# Tuning an antibody against a MerR family transcriptional regulator

The starting design was an antibody Fv modelled against the helices and adjoining loops of a MerR family transcriptional regulator from Pseudomonadota.

Target: MTQTQITWITGSVVEEEVHMSIVEISQATRAPEDLIMSWVSEGVLSPAGSSPEDWRFSGESLKRAKTAAHLTHDLELNTPGVALALDLLDEISRLRNQLVREKIV

Starting design: VH: QVQLQQSGGGSVKPGGSLKLSCSASGFPFYNRQFSWVRQTPEKRLEWVASMNSNGNTHYPDTVKGRFTISRDTVKNIVYLQMSSLRSEDTAMYYCVRRRMGKSYWGQGTTVTVSS VL: DVLLTQTPLSLPVSLGEQASISCRSSQSLTYKNSPGFFEWYLQKPGQSPKLLIYKASDRASGVPDRFSGSGSGTDFTLKISRVEAEDLGIYYCFQNYGMPLTFGGGTKLEIK

Folding the sequences together gives this model.
């Protein structure tokens, strides 16, 4: 259990995924650690921490890594392709949210 | 291919400010990890800022609090706002985008800080 | 901070000769046998730096096979089997293992 995890417990919201190590997120996604590292290198994931042994992944990172794993395995995308696909999905989500906001207003 | 076109350099006195711009074009252009690297007159390379795809920023202690990386995701432009400039900030500044097995560097923008 | 120490600082060579450049890191750049955090760059005169080698030994696209990288942990080497005029410039090693990201001091490859 890390210092970050302890701080989280006292803060009001507890999410085990916010404090995942590279080993833990690799196990949770069934993606090799090398693939996790390539996702960080491409900006697909942005963990806290200054070096790989100190990386801490959030629950948002876990959700994103599961999507990245699907794109890698189901569509056979390489890491740059996964990164582009996720950026496009993010943009689609942003545009859809903007449309919902305009319809309400 | 991907090209990074830079602008915004110049000469300023110590304590001054400058904002550098880096425009990306070509395929693919998208919100990725961007960095600023400077090259001193002695030809040493120093990383001075990076921004991850989620917008999180990182700086070395030498510029932290004085430099700010930011981006306009619609225009695909990355900025470096430099404040409280010192003579040791004199350098050629490059914007850099790295991918696995690829590295894209702008043409460089000269910043000179002198009395 | 990770300190990268390059040797030599200047490397005069004759065309066609082999060249070898060393980079030593103050701490290991290998995480569980992954060398993916070490790179070599070449800056030709008047140009921006360009990637030559990534993952310590993999050539970037378009890089001739006379360039080879090797090493792991703290010790890395770039070799040029037959130097050509277009290979002249300053070579830098680079690590993205840990923050702050750092470069070596550079090795100037020049003609005798």
């Amino acid at each position: 259990m890390t210092q970050t995890q302890i701080t989280w417990i006292t803060g009001s919201v507890v999410e085990e995924e916010v404090h995942m190590s590279i080993v833990e997120i690799s196990q949770a996604t069934r993606a090799p650690e090398d693939l996790i590292m390539s996702w960080v290198s491409e900006g697909v994931l942005s963990p806290a921490g200054s070096s790989p042994e100190d990386w801490r992944f959030s629950g948002e990172s876990l959700k994103r890594a599961k999507t990245a794993a699907h794109l890698t395995h189901d569509l056979e995308l390489n890491t740059p392709g996964v990164a582009l696909a996720l950026d496009l999905l993010d943009e689609i989500s942003r545009l859809r949210n903007q449309l919902v906001r305009e319809k309400i207003v | 291919q991907v090209q990074l076109q830079q602008s915004g350099g110049g000469s300023v006195k110590p304590g001054g400010s400058l904002k550098l711009s880096c425009s990306a074009s070509g395929f693919p252009f998208y919100n990725r990890q961007f960095s600023w690297v400077r090259q001193t007159p002695e030809k040493r390379l120093e990383w001075v800022a990076s921004m991850n795809s989620n917008g999180n920023t990182h700086y070395p202690d030498t510029v932290k609090g004085r430099f700010t990386i930011s981006r306009d995701t619609v225009k695909n432009i990355v900025y470096l706002q430099m404040s409280s400039l010192r003579s040791e900030d004199t350098a050629m500044y490059y914007c850099v985008r790295r991918r696995m097995g690829k590295s894209y560097w702008g043409q460089g923008t000269t910043v000179t800080v002198s009395s | 901070d990770v300190l990268l120490t390059q040797t030599p600082l200047s490397l005069p060579v004759s065309l066609g000769e082999q060249a070898s450049i060393s980079c030593r890191s103050s701490q290991s750049l290998t995480y569980k046998n992954s060398p993916g955090f070490f790179e070599w760059y070449l800056q030709k005169p008047g140009q921006s730096p360009k990637l030559l080698i990534y993952k310590a030994s993999d050539r970037a696209s378009g890089v001739p096979d006379r360039f080879s990288g090797s090493g792991s942990g703290t010790d890395f080497t770039l070799k040029i089997s037959r130097v050509e005029a277009e290979d002249l410039g300053i070579y830098y090693c680079f690590q993205n293992y840990g923050m702050p990201l750092t470069f070596g001091g550079g090795t100037k490859l020049e003609i005798k």

All structures and binding effects described here came from prediction, not laboratory measurement. Numbering runs sequentially along each chain. Antibody residues are marked heavy or light, and unmarked residues belong to the target.

Light Y31, light F37 and light Y97 covered a patch around target M37, P52 and W55, flanked by a salt bridge from light K32 to E33. The backbone of heavy M100 hydrogen-bonded to E42, and heavy R32 paired with D87.

## The aromatic patch and the heavy-chain loops

The first variant combined heavy Y to I at position 30 and N to S at 31 with light Y to P at 31 and Y to T at 97. By prediction, it may well bind less tightly than the starting baseline. Light P31 no longer reached I22 or E53, and light T97 lost the hydrogen bond to E53, although its backbone gained one to W55. The pose shifted and light M99 left S50, suggesting that the rings had helped seat the antibody.

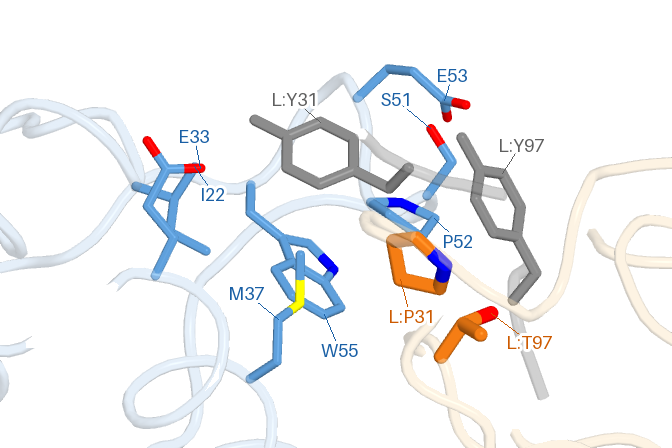
Light Y to P at 31 and Y to T at 97 are shown with old side chains gray, new ones orange, and target residues, including M37, P52 and E53, blue. Throughout, dashed lines are the polar contacts of just the one model drawn; the discussion ignores those that don't recur across predictions.

With heavy Q to L at position 33 and M to I at 100, predicted binding was preserved. Heavy 33 remained peripheral, while heavy I100 added contact with S41 and kept the backbone bond to E42.

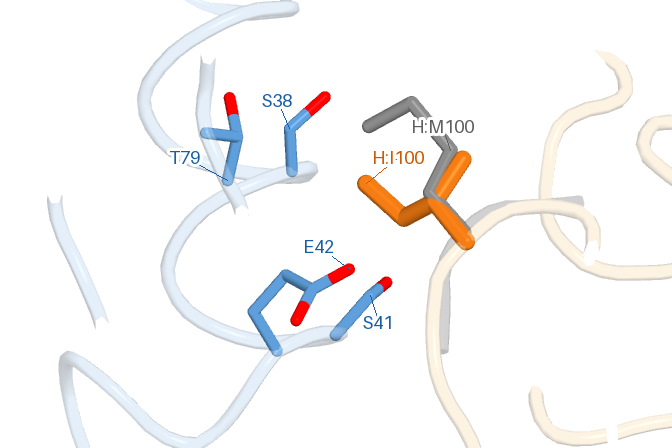
Heavy M to I at 100 is shown beside target S38, S41, E42 and T79.

Heavy N to R at position 52 and S to K at 53 left the modelled interaction undisturbed. Heavy R52 drew away from S46, and heavy K53 exchanged a hydrogen bond to the G43 backbone for a salt bridge with D87, perhaps an even trade.

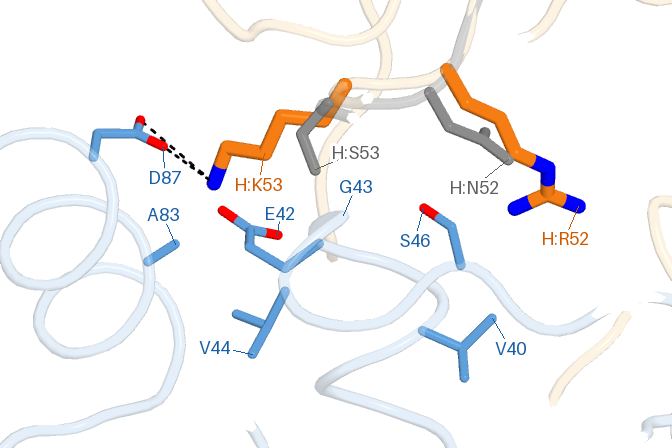
Heavy N to R at 52 and S to K at 53 appear with target G43, S46 and D87.

A variant with heavy N to V at position 31, R to L at 32 and N to T at 52, plus light Y to F at 97, was predicted to bind less tightly. Heavy L32 could not form the D87 salt bridge, and light F97, lacking a hydroxyl, lost its bond to E53. New hydrogen bonds to E42 and R64 apparently did not compensate.

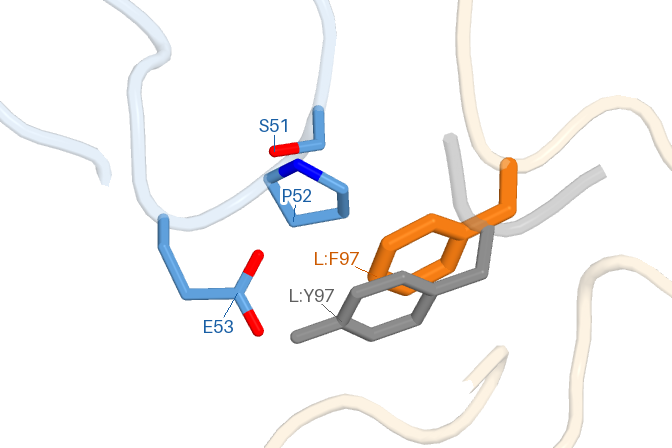
Light Y to F at 97 is shown against target S51, P52 and E53.

Under heavy R to G at position 99 and light Y to F at 97, computed binding was impaired. Heavy G99 gave up close contact with E42 and P80, and the E53 bond vanished again. That recurring loss suggested a role for the tyrosine hydroxyl, though no variant isolated it.

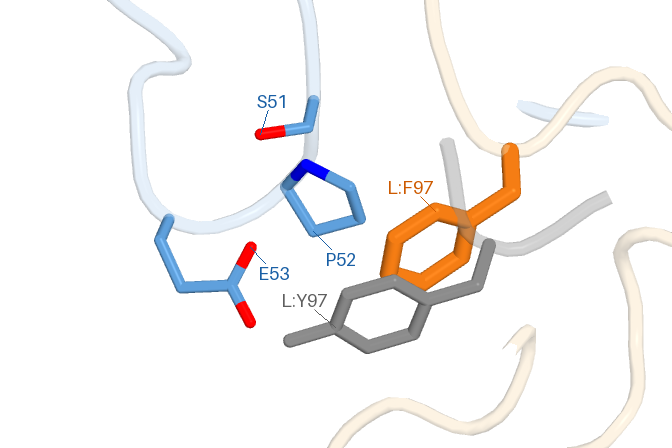
Target S51, P52 and E53 surround light Y to F at 97.

## Around target E42 and the S50 loop

Heavy M to L at position 100 and light G to H at 98 reinforced the predicted interaction, and both entered the baseline. Heavy L100 traded contact with S38 for E42 and T79. Light H98 rested against S51, which glycine had only grazed. Either mutation could have improved the fit.

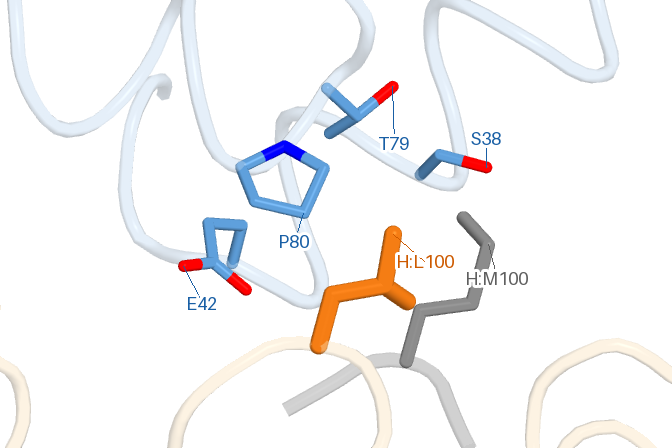
Heavy M to L at 100 appears among target S38, E42, T79 and P80.

The variant with heavy L to F at position 100 and light S to G at 34 was expected to bind about as tightly as this baseline. Heavy F100 reached P80 and A83 instead of T79, retaining the backbone bond, while light G34 surrendered only a marginal contact with M37.

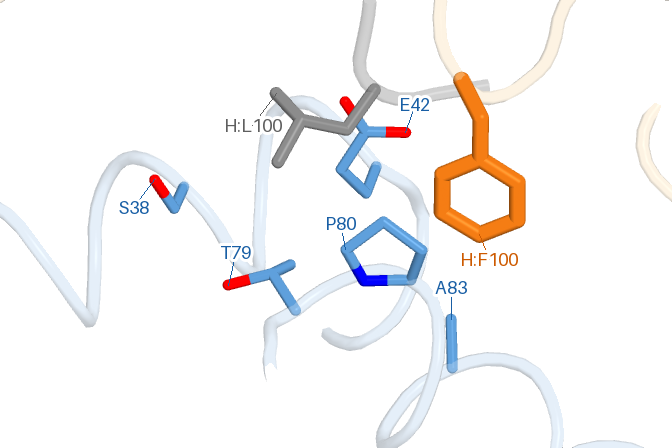
Heavy L to F at 100 is shown near target E42, T79, P80 and A83.

Predicted binding was also preserved under heavy Q to N at position 33 and light F to Y at 37. Heavy N33 stayed at the fringe. Light Y37 lost contact with P52 and W55, but keeping a ring against M37 may have sufficed.

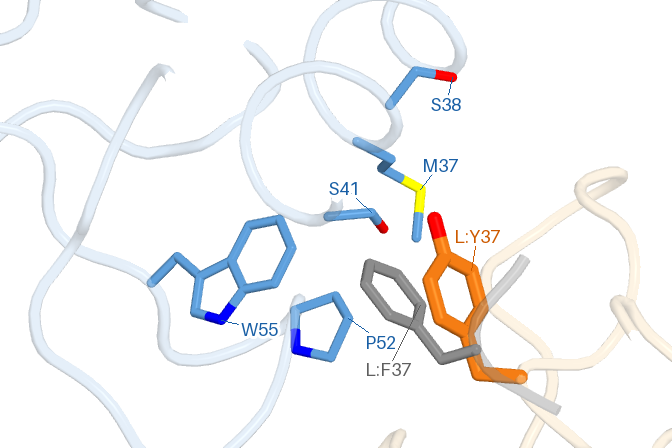
Light F to Y at 37 appears with target M37, P52 and W55.

Heavy L to E at position 100 and light G to H at 36 left the computed interaction undisturbed. Light H36 found no lasting partner. Heavy E100 placed a negative charge near E42 yet kept the backbone bond, which may explain this position's tolerance. None of these neutral variants was carried forward.

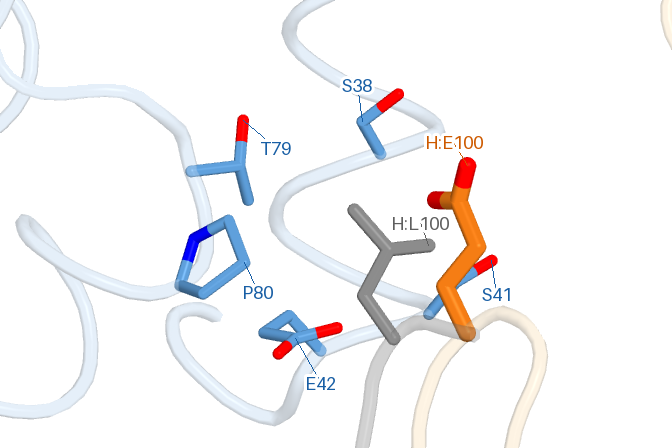
Heavy L to E at 100 is shown with target S38, E42 and T79.

The variant with light G to F at position 36 and M to K at 99 was predicted to bind more tightly and became the baseline. Where glycine had merely brushed S41, light F36 lay against M37 and S38. Light K99 retained methionine's backbone pairing with S50. The added nonpolar contact seemed the likelier cause, although the mutations were not tested separately.

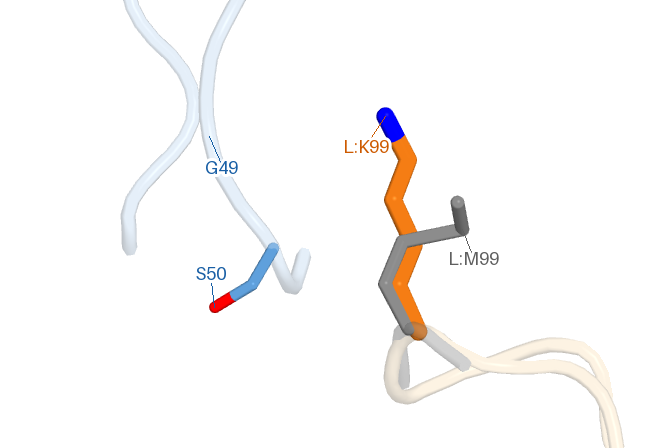
Light M to K at 99 appears beside target G49 and S50.

## The M37 helix and the D87 flank

With light Y to S at position 31 and F to H at 36, modelled binding was impaired. In the baseline, light Y31 spanned I22, M37, P52 and E53 and hydrogen-bonded to E33, whereas serine scarcely reached M37. Light H36 kept its neighbours and gained a bond to D34, so the missing tyrosine was the more plausible cause.

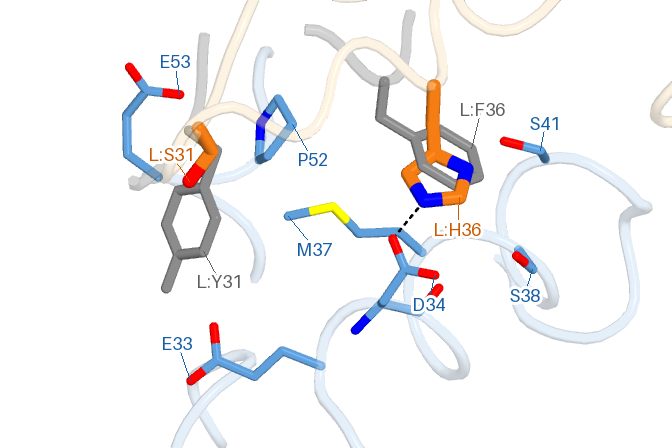
Light Y to S at 31 and F to H at 36 are shown with target E33, D34, M37 and P52.

Light F to N at position 36 and H to L at 98 undermined the predicted interaction. Light L98 still met S51 and added S50, but light N36 lost hold of M37 and S38, and light Y31 separated from E33. A small polar side chain was probably a poor substitute for the ring.

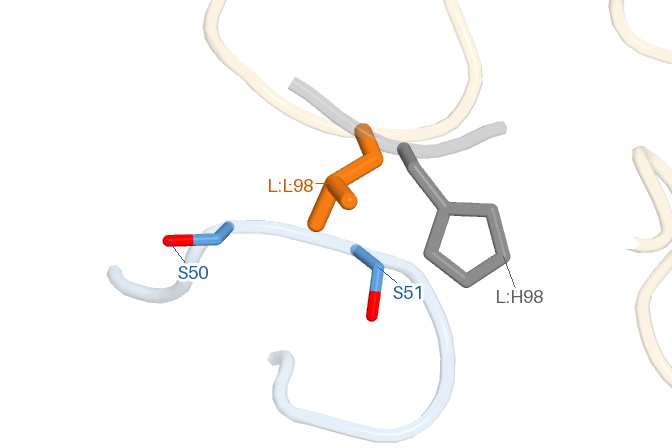
Light H to L at 98 appears against target S50 and S51.

A variant combining heavy R to T at position 32 and Q to P at 33 with light F to Y at 36 and F to L at 37 was expected to bind less tightly. The D87 salt bridge disappeared, heavy P33 loosened from G43, light Y36 made no stable contact, and light L37 exchanged P52 for S41. No single cause could be assigned.

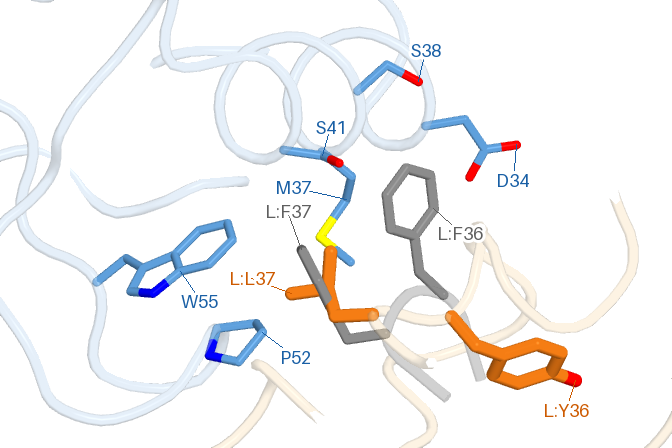
Light F to Y at 36 and F to L at 37 are shown near target M37, S38, P52 and W55.

Under heavy Y to F at position 30 and R to G at 32, computed binding was preserved, and the baseline stayed. Heavy F30 met D87 and L88 instead of L84, and heavy N52 gained a bond to S46. Glycine removed the D87 salt bridge, which therefore appeared dispensable in this setting.

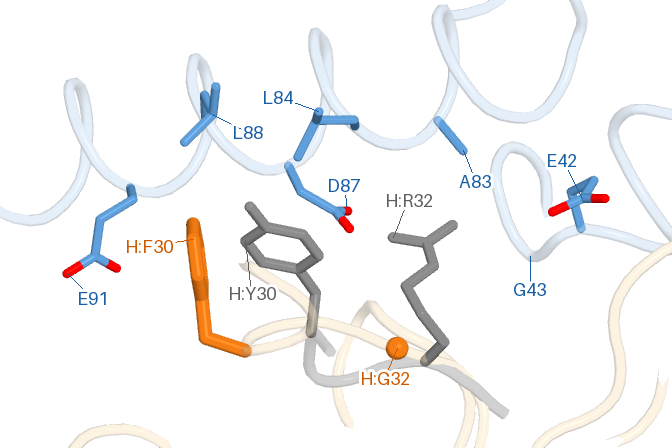
Heavy Y to F at 30 and R to G at 32 appear with target L84, D87 and L88.

Light F to V at position 37 and H to Q at 98 severely undermined the modelled interaction. Light Q98 remained against S51, but light V37 lost the ring's contacts with M37, P52 and W55. Valine is hydrophobic but was probably too short to reach this patch.

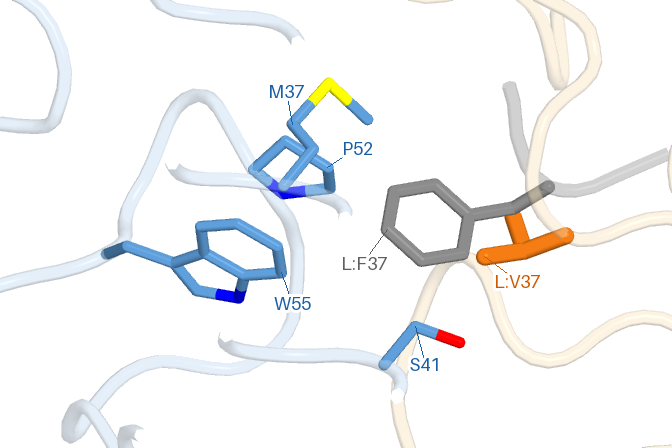
Light F to V at 37 is shown facing target M37, S41, P52 and W55.

## The acidic sites at E33 and E42

The variant with heavy Q to L at position 33 and light K to S at 32, H to F at 98 and K to I at 99 was predicted to bind less tightly. Contacts with G43, S50 and S51 survived. However, light S32 lost the salt bridge to E33 and light Y31 lost its hydrogen bond there, pointing to that glutamate as a useful anchor.

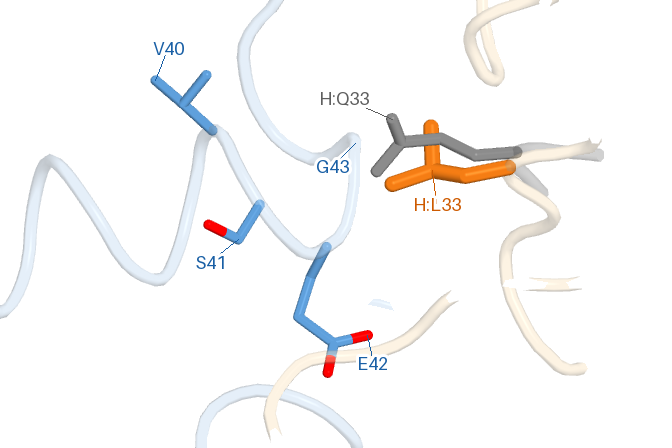
Heavy Q to L at 33 appears beside target V40, S41, E42 and G43.

With heavy Y to S at position 30, R to G at 99, L to F at 100 and K to N at 102, predicted binding was improved, and all were kept. Heavy F100 added S41 and T79 to leucine's contact with S38, keeping the backbone bond. Heavy S30 left L84, heavy G99 gave up a salt bridge with E42, and heavy N102 only skimmed E42 and P80. Phenylalanine at heavy 100 had earlier appeared in a neutral variant, so any benefit may have depended on its surroundings, perhaps the flexible neighbouring glycine.

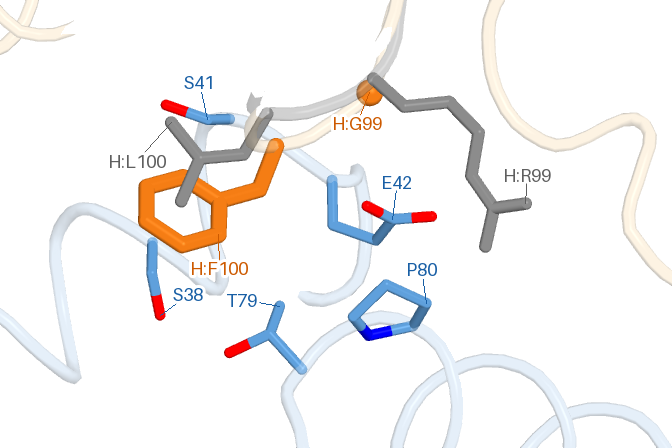
Heavy R to G at 99 and L to F at 100 are shown with target S38, S41, E42 and T79.

## The whole interface

This last variant was the best overall, with a confidently modelled interface and far better predicted binding than the start. It carried the new residues heavy S30, G99, F100 and N102, and light F36, H98 and K99.

Final design: VH: QVQLQQSGGGSVKPGGSLKLSCSASGFPFSNRQFSWVRQTPEKRLEWVASMNSNGNTHYPDTVKGRFTISRDTVKNIVYLQMSSLRSEDTAMYYCVRRGFGNSYWGQGTTVTVSS VL: DVLLTQTPLSLPVSLGEQASISCRSSQSLTYKNSPFFFEWYLQKPGQSPKLLIYKASDRASGVPDRFSGSGSGTDFTLKISRVEAEDLGIYYCFQNYHKPLTFGGGTKLEIK

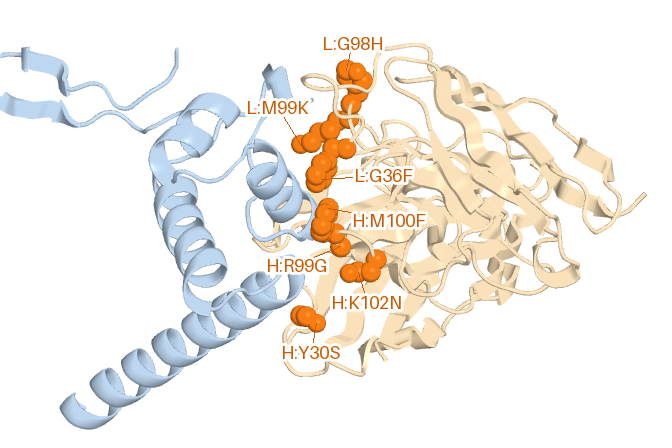
The final complex is shown with the target pale blue, the antibody pale orange, and side chains that differ from the start as orange spheres.

Because mutations came in groups, the preferences at individual positions remained inferences. The predictions favored aromatic cover around target M37, P52 and W55: phenylalanine at light 36, phenylalanine or tyrosine at light 37, and tyrosines at light 31 and 97 that also hydrogen-bonded to E33 and E53. They favored keeping lysine at light 32 opposite E33, histidine at light 98 against S51, and the backbone bonds from light 99 to S50 and from heavy 100 to E42.

Heavy 100 accepted varied side chains, with phenylalanine beside glycine in the best combination, and the heavy-chain contacts near D87 were flexible. The changes to avoid were small replacements for the light-chain rings, especially at light 37, and the loss of polar partners for E33 and E53.